The target is a bacterial glycoside hydrolase family 13 N-terminal domain-containing protein, possibly represented by just one domain, with the sequence: MSSNVTIGSSAPLGATVQPSGVNFSVYSKNVSLVELLLFDSEDDIKPARVIALDAQKNRTYHYWHVLVPGLEPGQLYGFRATGEFNPKQGLRGRRAAVRPG

The starting design is a 67-residue minibinder with the sequence: GEPEIEETKNGILIVRLPDGTVVKLFKDDSIIISLDSIIQAFDSDADEIEVSDKNGKTWIIDFIPEN

In silico complex, binder last:
Amino acid sequence: MSSNVTIGSSAPLGATVQPSGVNFSVYSKNVSLVELLLFDSEDDIKPARVIALDAQKNRTYHYWHVLVPGLEPGQLYGFRATGEFNPKQGLRGRRAAVRPG
Amino acid sequence: GEPEIEETKNGILIVRLPDGTVVKLFKDDSIIISLDSIIQAFDSDADEIEVSDKNGKTWIIDFIPEN
Repeated sequence: MSSNVTIGSSAPLGATVQPSGVNFSVYSKNVSLVELLLFDSEDDIKPARVIALDAQKNRTYHYWHVLVPGLEPGQLYGFRATGEFNPKQGLRGRRAAVRPG
Repeated sequence: GEPEIEETKNGILIVRLPDGTVVKLFKDDSIIISLDSIIQAFDSDADEIEVSDKNGKTWIIDFIPEN
């Protein structure tokens, strides 16, 4: 078996450690693809693993989810969302600012 | 405590929240590396994302166009 991910649950959001693995869920609207990216180090530019989420199996409403077995607490991860219009341009020259919610 | 933003030579924006939580953003590939944050909203066209720190406090990271 080369694949060892399962559908997971849409809640709770973020990364949740479970006996069977780590459940990931993120809210993402108006996109055609969501990818879960796993990293070995904070300094890595390239992910060690890319898991493409299936819009039919791994999405409930606008929540994209997957359960990944074999991960430990503290696993570094990220999400990448691709819209029909978006060619993965990142921040596209935008800057970031932080404020309290 | 004030949040801090730093850009590395590799184009990574590092957002450090006052409680020590770190969120990394890749300028060329909208990737968010969550170290201890809960990410509640993310899309490639988002003007902002919402993250939670270790104390459960919510922070907004705004993406602002350069003109």

The site consists largely of target strands. In the starting model, binder residues 58 to 64 pair with the target's C-terminal stretch, Arg95 to Gly101, where Val98 lies among several arginines. Binder residues 31 to 42 meet target Leu13, Gly14, Tyr27 and the segment from Leu76 to Ala81. All structures and binding effects described here come from prediction, with none measured at the bench. Each design carries substitutions in the parent, the best binder up to that point, and is compared with it.

With p.Asp29Lys, computed binding is essentially unchanged. The binder's aspartate only grazes target Gly90, whereas lysine rests against it, and binder Lys27 gains a backbone hydrogen bond with target Arg92. The position appears to tolerate either charge, and the parent is kept.

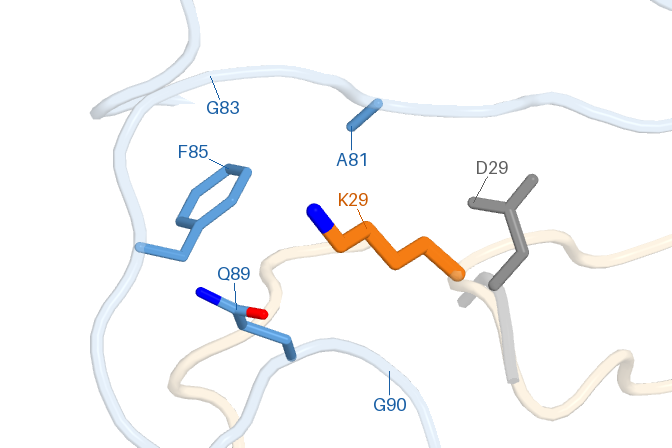
The p.Asp29Lys substitution near target Gln89 and Gly90, with the old binder overlaid on the new pose; the old side chain is gray, the new one orange and target residues blue. Dashes in these pictures mark polar contacts in a single prediction; the text follows the consensus of the predictions, so the two can differ.

The substitution p.Ile61Tyr is predicted to weaken binding. Isoleucine lies lightly against target Ala96, Ala97 and Val98, while the tyrosine variant cannot be placed reliably. A large ring with a polar tip may fit poorly beside these small nonpolar residues.

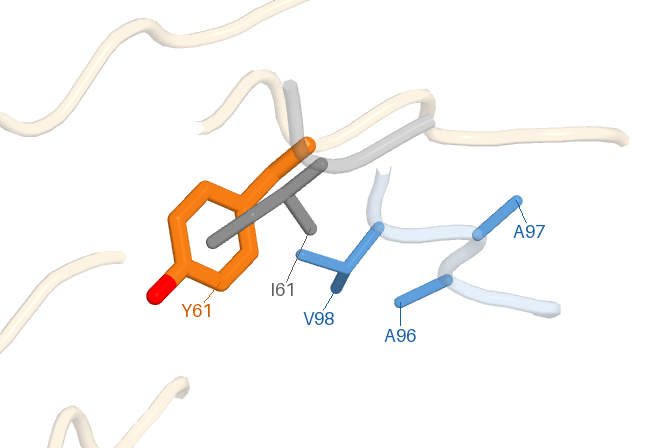
The p.Ile61Tyr substitution beside target Ala96, Ala97 and Val98.

Computed binding goes down with p.Asp62Trp. The binder's aspartate pairs through its backbone with target Ala97 and forms a salt bridge with target Arg99. The variant's pose is uncertain, but tryptophan cannot supply that negative charge, which is a plausible cause.

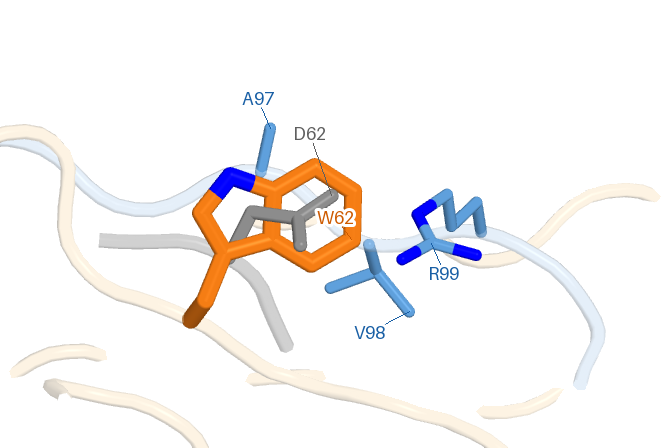
The p.Asp62Trp variant on the earlier pose, with target Ala97, Val98 and Arg99.

For p.Pro3Met + p.Ala41Pro, the modelled interaction gets weaker. In the parent, Pro3 contacts target Val98 and Ala41 contacts target Tyr27; the variant has no dependable pose. Proline lacks a backbone NH and could disturb the strand at position 41, although the two substitutions cannot be judged separately.

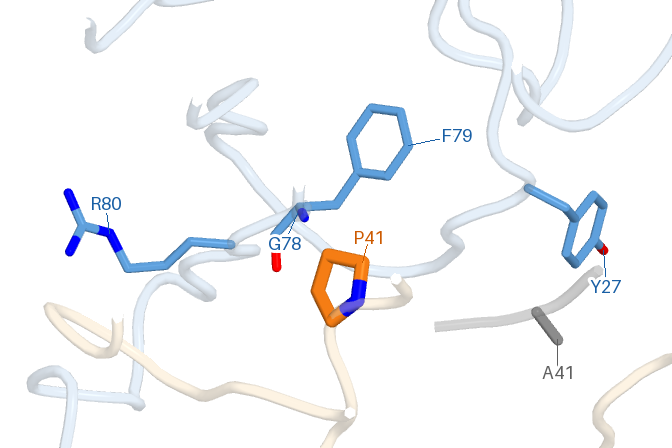
The p.Ala41Pro substitution on the earlier pose, near target Tyr27 and Phe79.

The design carrying p.Ile32Leu leaves predicted affinity about where it was. Isoleucine skims target Tyr77, Gly78 and Phe79, and leucine makes a backbone hydrogen bond with Phe79. That bond brings no evident net benefit, so isoleucine stays.

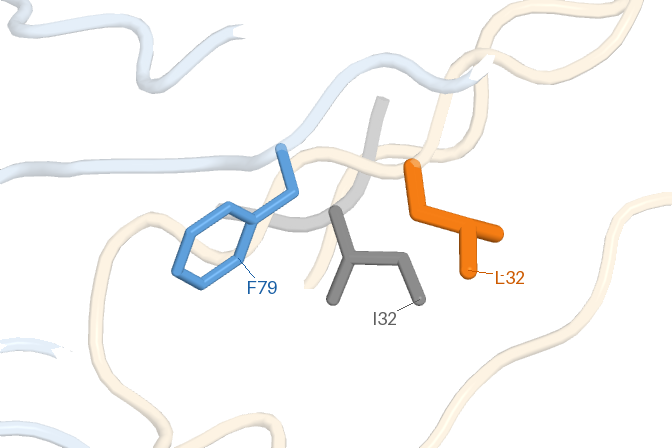
The p.Ile32Leu substitution next to target Phe79.

Introducing p.Lys24Phe is expected to reduce affinity. The binder's lysine donates a hydrogen bond to the backbone of target Glu42, in an acidic loop. Phenylalanine offers neither a donor nor a positive charge, which may explain the result, though its placement is unresolved.

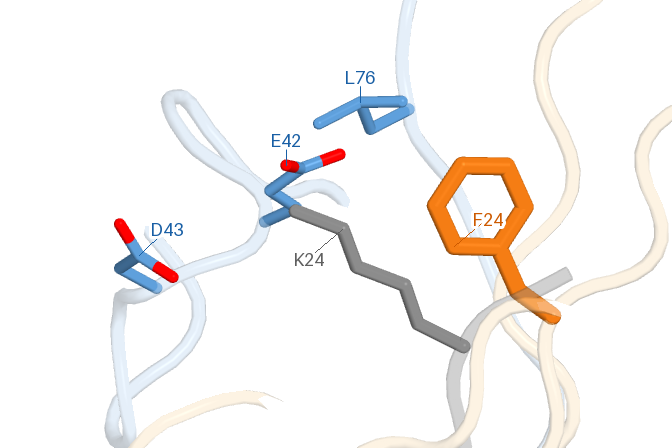
The p.Lys24Phe substitution with target Glu42, Asp43 and Leu76.

The modelled interaction holds roughly steady with p.Glu66Arg. Near the binder's C terminus, glutamate leans on target Arg95, whereas arginine leans on target Gly93; binder Ile31 also loses contact with target Arg80. Charge seems to matter little here despite the nearby arginines, and the parent stands.

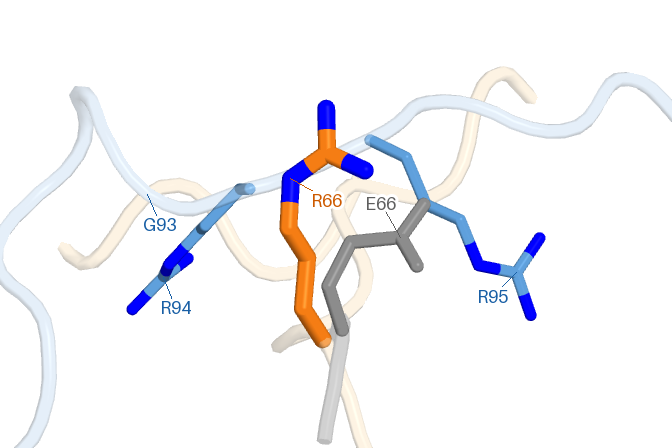
The p.Glu66Arg substitution alongside target Gly93, Arg94 and Arg95.

The pair p.Ile38Gln + p.Gln40Phe is predicted to strengthen binding. Binder Ile38 touches target Leu13 and Gly14; its glutamine replacement keeps Gly14 and hydrogen-bonds to the backbone of target Ala15. At position 40, glutamine touches only target Leu13, while phenylalanine covers Leu13 and Gly14 and pairs through its backbone with target Tyr27. Binder Ile39 gains a hydrogen bond to target Tyr77 and binder Phe42 reaches target Val34, although contacts with target Leu91, Arg94 and Arg99 diminish. The exchange plausibly puts an amide by exposed backbone and a ring on a nonpolar patch, but neither can take sole credit. This design becomes the parent.

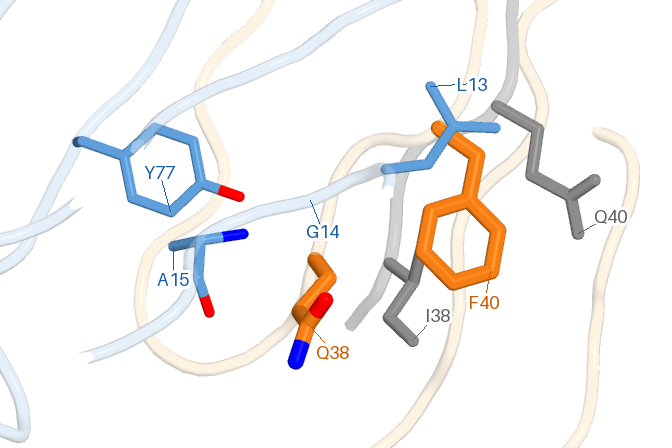
The p.Ile38Gln + p.Gln40Phe pair with target Leu13, Gly14, Ala15 and Tyr77.

On this background, p.Ser34Leu makes the modelled interaction weaker. The binder's loop serine shares a backbone hydrogen bond with target Tyr77, whereas leucine only brushes target Leu76 and Tyr77. Its bulk may pull the loop away from the target strand.

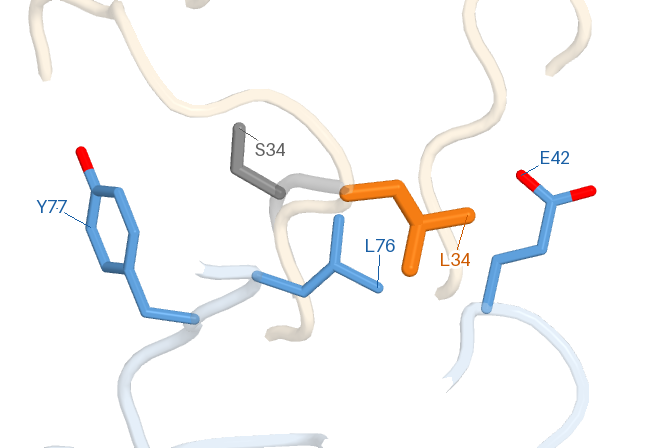
The p.Ser34Leu substitution near target Leu76 and Tyr77.

Computed binding falls with p.Ala41Leu. Both side chains lie against target Tyr27, and binder Phe63 even gains a hydrogen bond to target Arg94, so the contacts do not explain the decline. Together with the earlier proline design, it suggests that alanine suits this position.

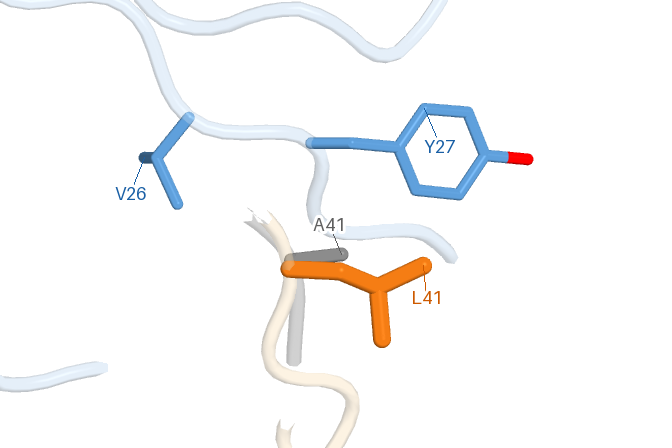
The p.Ala41Leu substitution beside target Val26 and Tyr27.

Combining p.Ile39Leu + p.Ile64Ala is expected to reduce affinity. At position 39, leucine retains the hydrogen bond to target Tyr77 and the contact with target Phe79, but rests on target Val26 instead of Tyr77. At position 64, alanine preserves backbone pairing with target Arg95 but loses isoleucine's side-chain contact with it. Binder Gln38 gains contact with target Ala15, while binder Phe42 and Glu66 leave target Val34 and Arg94, respectively. Poorer nonpolar packing could be responsible, through either substitution.

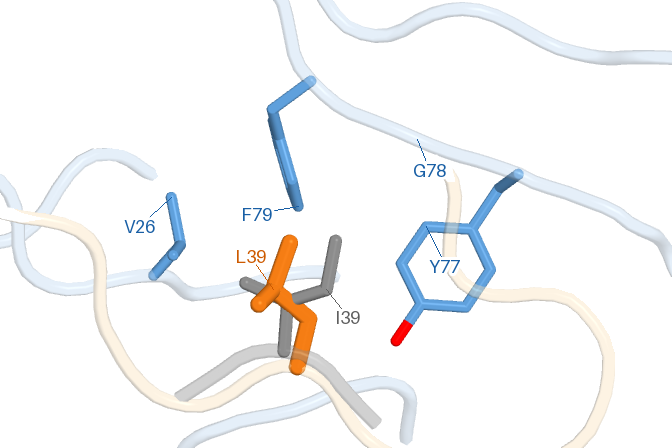
The p.Ile39Leu substitution among target Val26, Tyr77 and Phe79.

With p.Leu35Val, predicted binding weakens. The binder's leucine sits against target Leu76, which the shorter valine scarcely reaches. Valine seems to give up that contact without offering another in its place.

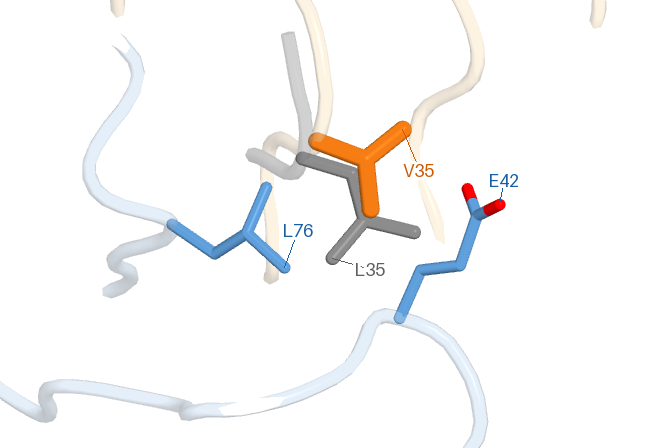
The p.Leu35Val substitution with target Glu42 and Leu76.

The design with p.Trp59Asp + p.Ile64Gln shows a large drop in computed binding. In the parent, Trp59 spreads over target Val98, Arg99 and Pro100, and Ile64 lies along target Arg95. No trustworthy pose emerges for the variant. Both substitutions replace hydrophobic surface with polar groups, and this design alone cannot apportion the loss.

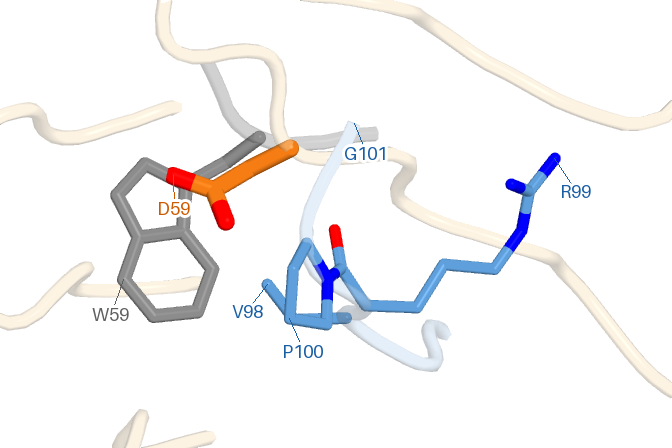
The p.Trp59Asp substitution on the earlier pose, with target Val98 to Gly101.

Little change in affinity is expected from p.Asp45Glu. The binder's loop aspartate hydrogen-bonds to target Asn30, whereas glutamate finds no consistent partner. Binder Ser37 meanwhile gains a hydrogen bond to target Tyr77. The Asn30 bond appears dispensable or compensated, and the parent is retained.

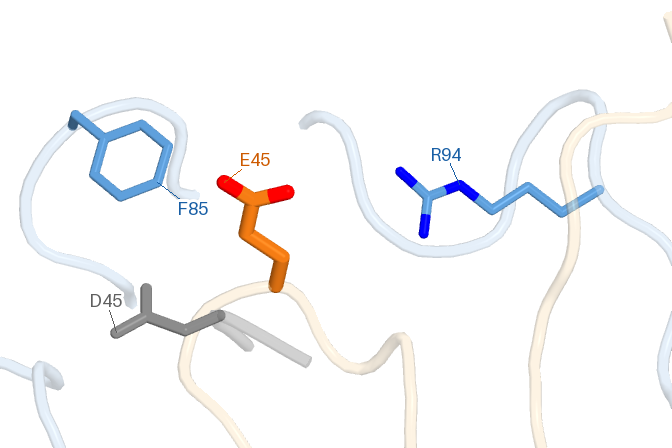
The p.Asp45Glu substitution near target Phe85 and Arg94, with the old binder overlaid on the new pose.

The modelled interaction gets much weaker with p.Trp59Lys, and the pose is again uncertain. Replacing the binder's tryptophan is therefore enough for a large predicted loss. Since designs with either charge here fare badly, the likely cause is removal of the broad indole surface from target Val98 and Pro100.

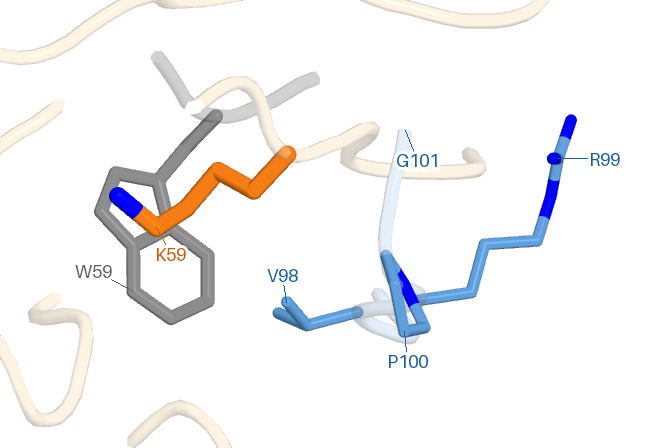
The p.Trp59Lys substitution beside target Val98, Arg99 and Pro100.

Next door, p.Ile60Tyr is predicted to weaken binding. Tyrosine, like isoleucine, pairs with the backbone of target Arg99 and lies against target Arg99 and Gly101. The unchanged contacts leave the outcome unexplained.

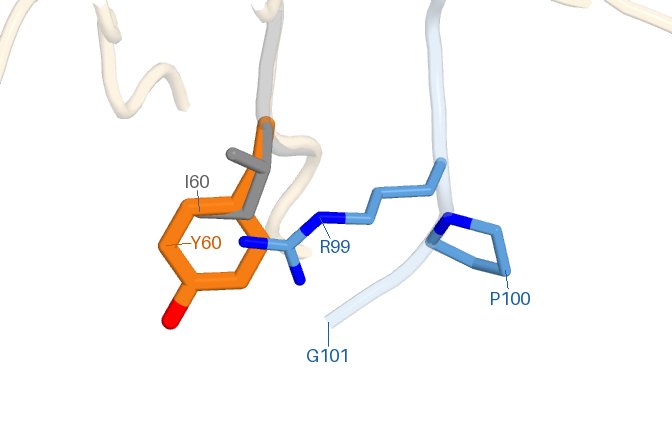
The p.Ile60Tyr substitution with target Arg99, Pro100 and Gly101.

Computed binding goes up with p.Ile32Met. The binder's isoleucine makes only glancing contact with target Gly78 and Phe79, whereas methionine settles against target Phe39 and Leu76. Binder Phe26 also comes to rest on that phenylalanine. The longer, flexible side chain probably reaches a hydrophobic patch that the branched isoleucine, and leucine on the earlier parent, do not. Met32 is carried forward in the new parent.

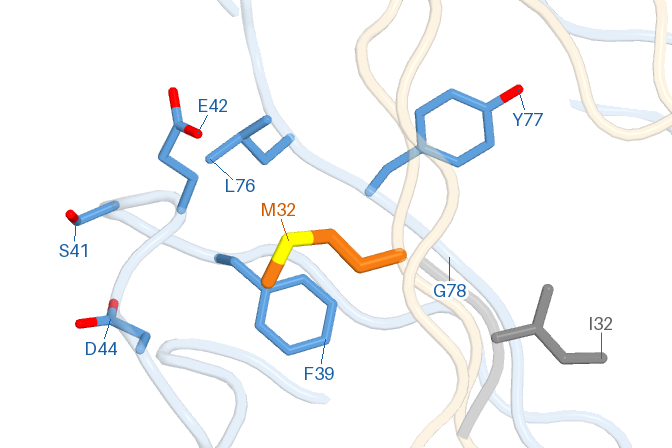
The p.Ile32Met substitution near target Phe39, Glu42 and Leu76, with the old binder overlaid on the new pose.

For p.Gln38Lys + p.Ile61Val, the modelled interaction gets weaker. Lysine keeps glutamine's contact with target Gly14 but lacks its hydrogen bond to the backbone of target Ala15. Valine, like isoleucine, touches target Val98. The missing bond is the visible difference, though the smaller side chain at binder position 61 may also contribute.

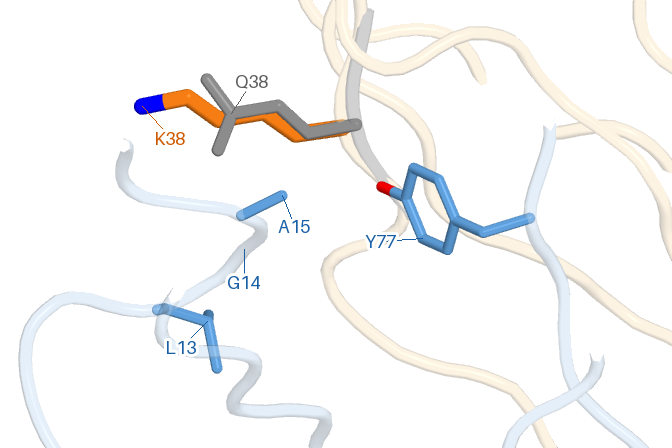
The p.Gln38Lys substitution with target Leu13, Gly14 and Ala15.

The substitution p.Leu35Ser is expected to enhance affinity. In the Met32 parent, binder Leu35 has shifted to lie among target Val22, Phe24, Gln75 and Tyr77, with a backbone bond to Gln75. Serine instead sits against target Gly74 and hydrogen-bonds to its backbone. Binder Ser30 gains a hydrogen bond to target Arg80, while binder Val15 and Thr58 lose side-chain contact with target Val98 and Gly101, respectively. Given the earlier valine result, the hydroxyl may matter more than reduced size, although the parents differ. Ser35 is adopted.

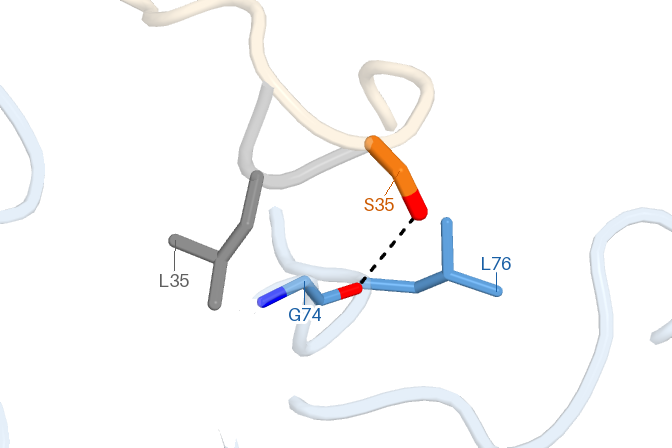
The p.Leu35Ser substitution near target Gly74 and Leu76, with the old binder overlaid on the new pose.

The best design overall thus carries p.Ile32Met + p.Leu35Ser + p.Ile38Gln + p.Gln40Phe. Its predicted binding is far stronger than that of the starting design, and its interface is modelled with confidence. Its sequence is: GEPEIEETKNGILIVRLPDGTVVKLFKDDSIMISSDSQIFAFDSDADEIEVSDKNGKTWIIDFIPEN

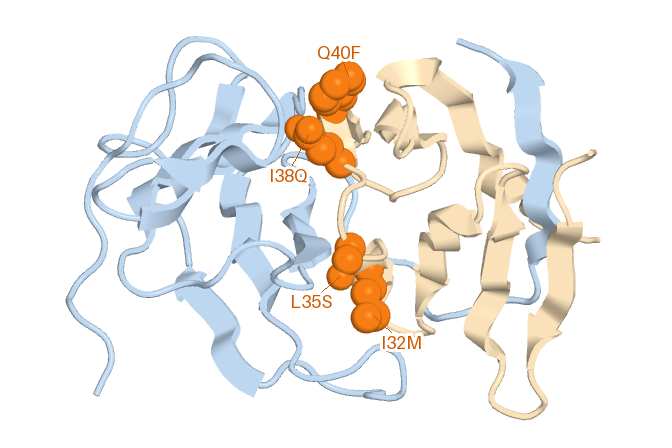
The final complex, with the target in pale blue, the binder in pale orange and side chains that differ from the start as orange spheres.

For this target, the predictions favor a binder that pairs with exposed strand backbone and covers the adjacent nonpolar patches. In the final model, binder Thr58, Ile60, Asp62 and Ile64 pair with the target's C-terminal stretch, binder Ile31 and Ile33 with target Phe79 and Tyr77, and binder Phe40 and Phe42 with target Tyr27. The clearest side-chain requirement is a large aromatic at binder position 59, over target Val98 and Pro100. A long, flexible hydrophobic residue is favored at position 32, against target Phe39 and Leu76, as is phenylalanine at 40, over target Leu13 and Gly14, in combination with glutamine at 38.

The favored polar residues each have a definite partner: binder Gln38, Ser35 and Lys24 bond to the backbone of target Ala15, Gly74 and Glu42, respectively, and binder Asp62 balances target Arg99. Binder positions 29, 45 and 66 tolerate the alternatives tried. The predictions argue against a charged residue at binder position 59, aromatic rings at 24, 60, 61 or 62, valine at 35, and leucine in place of the small residues at 34 and 41.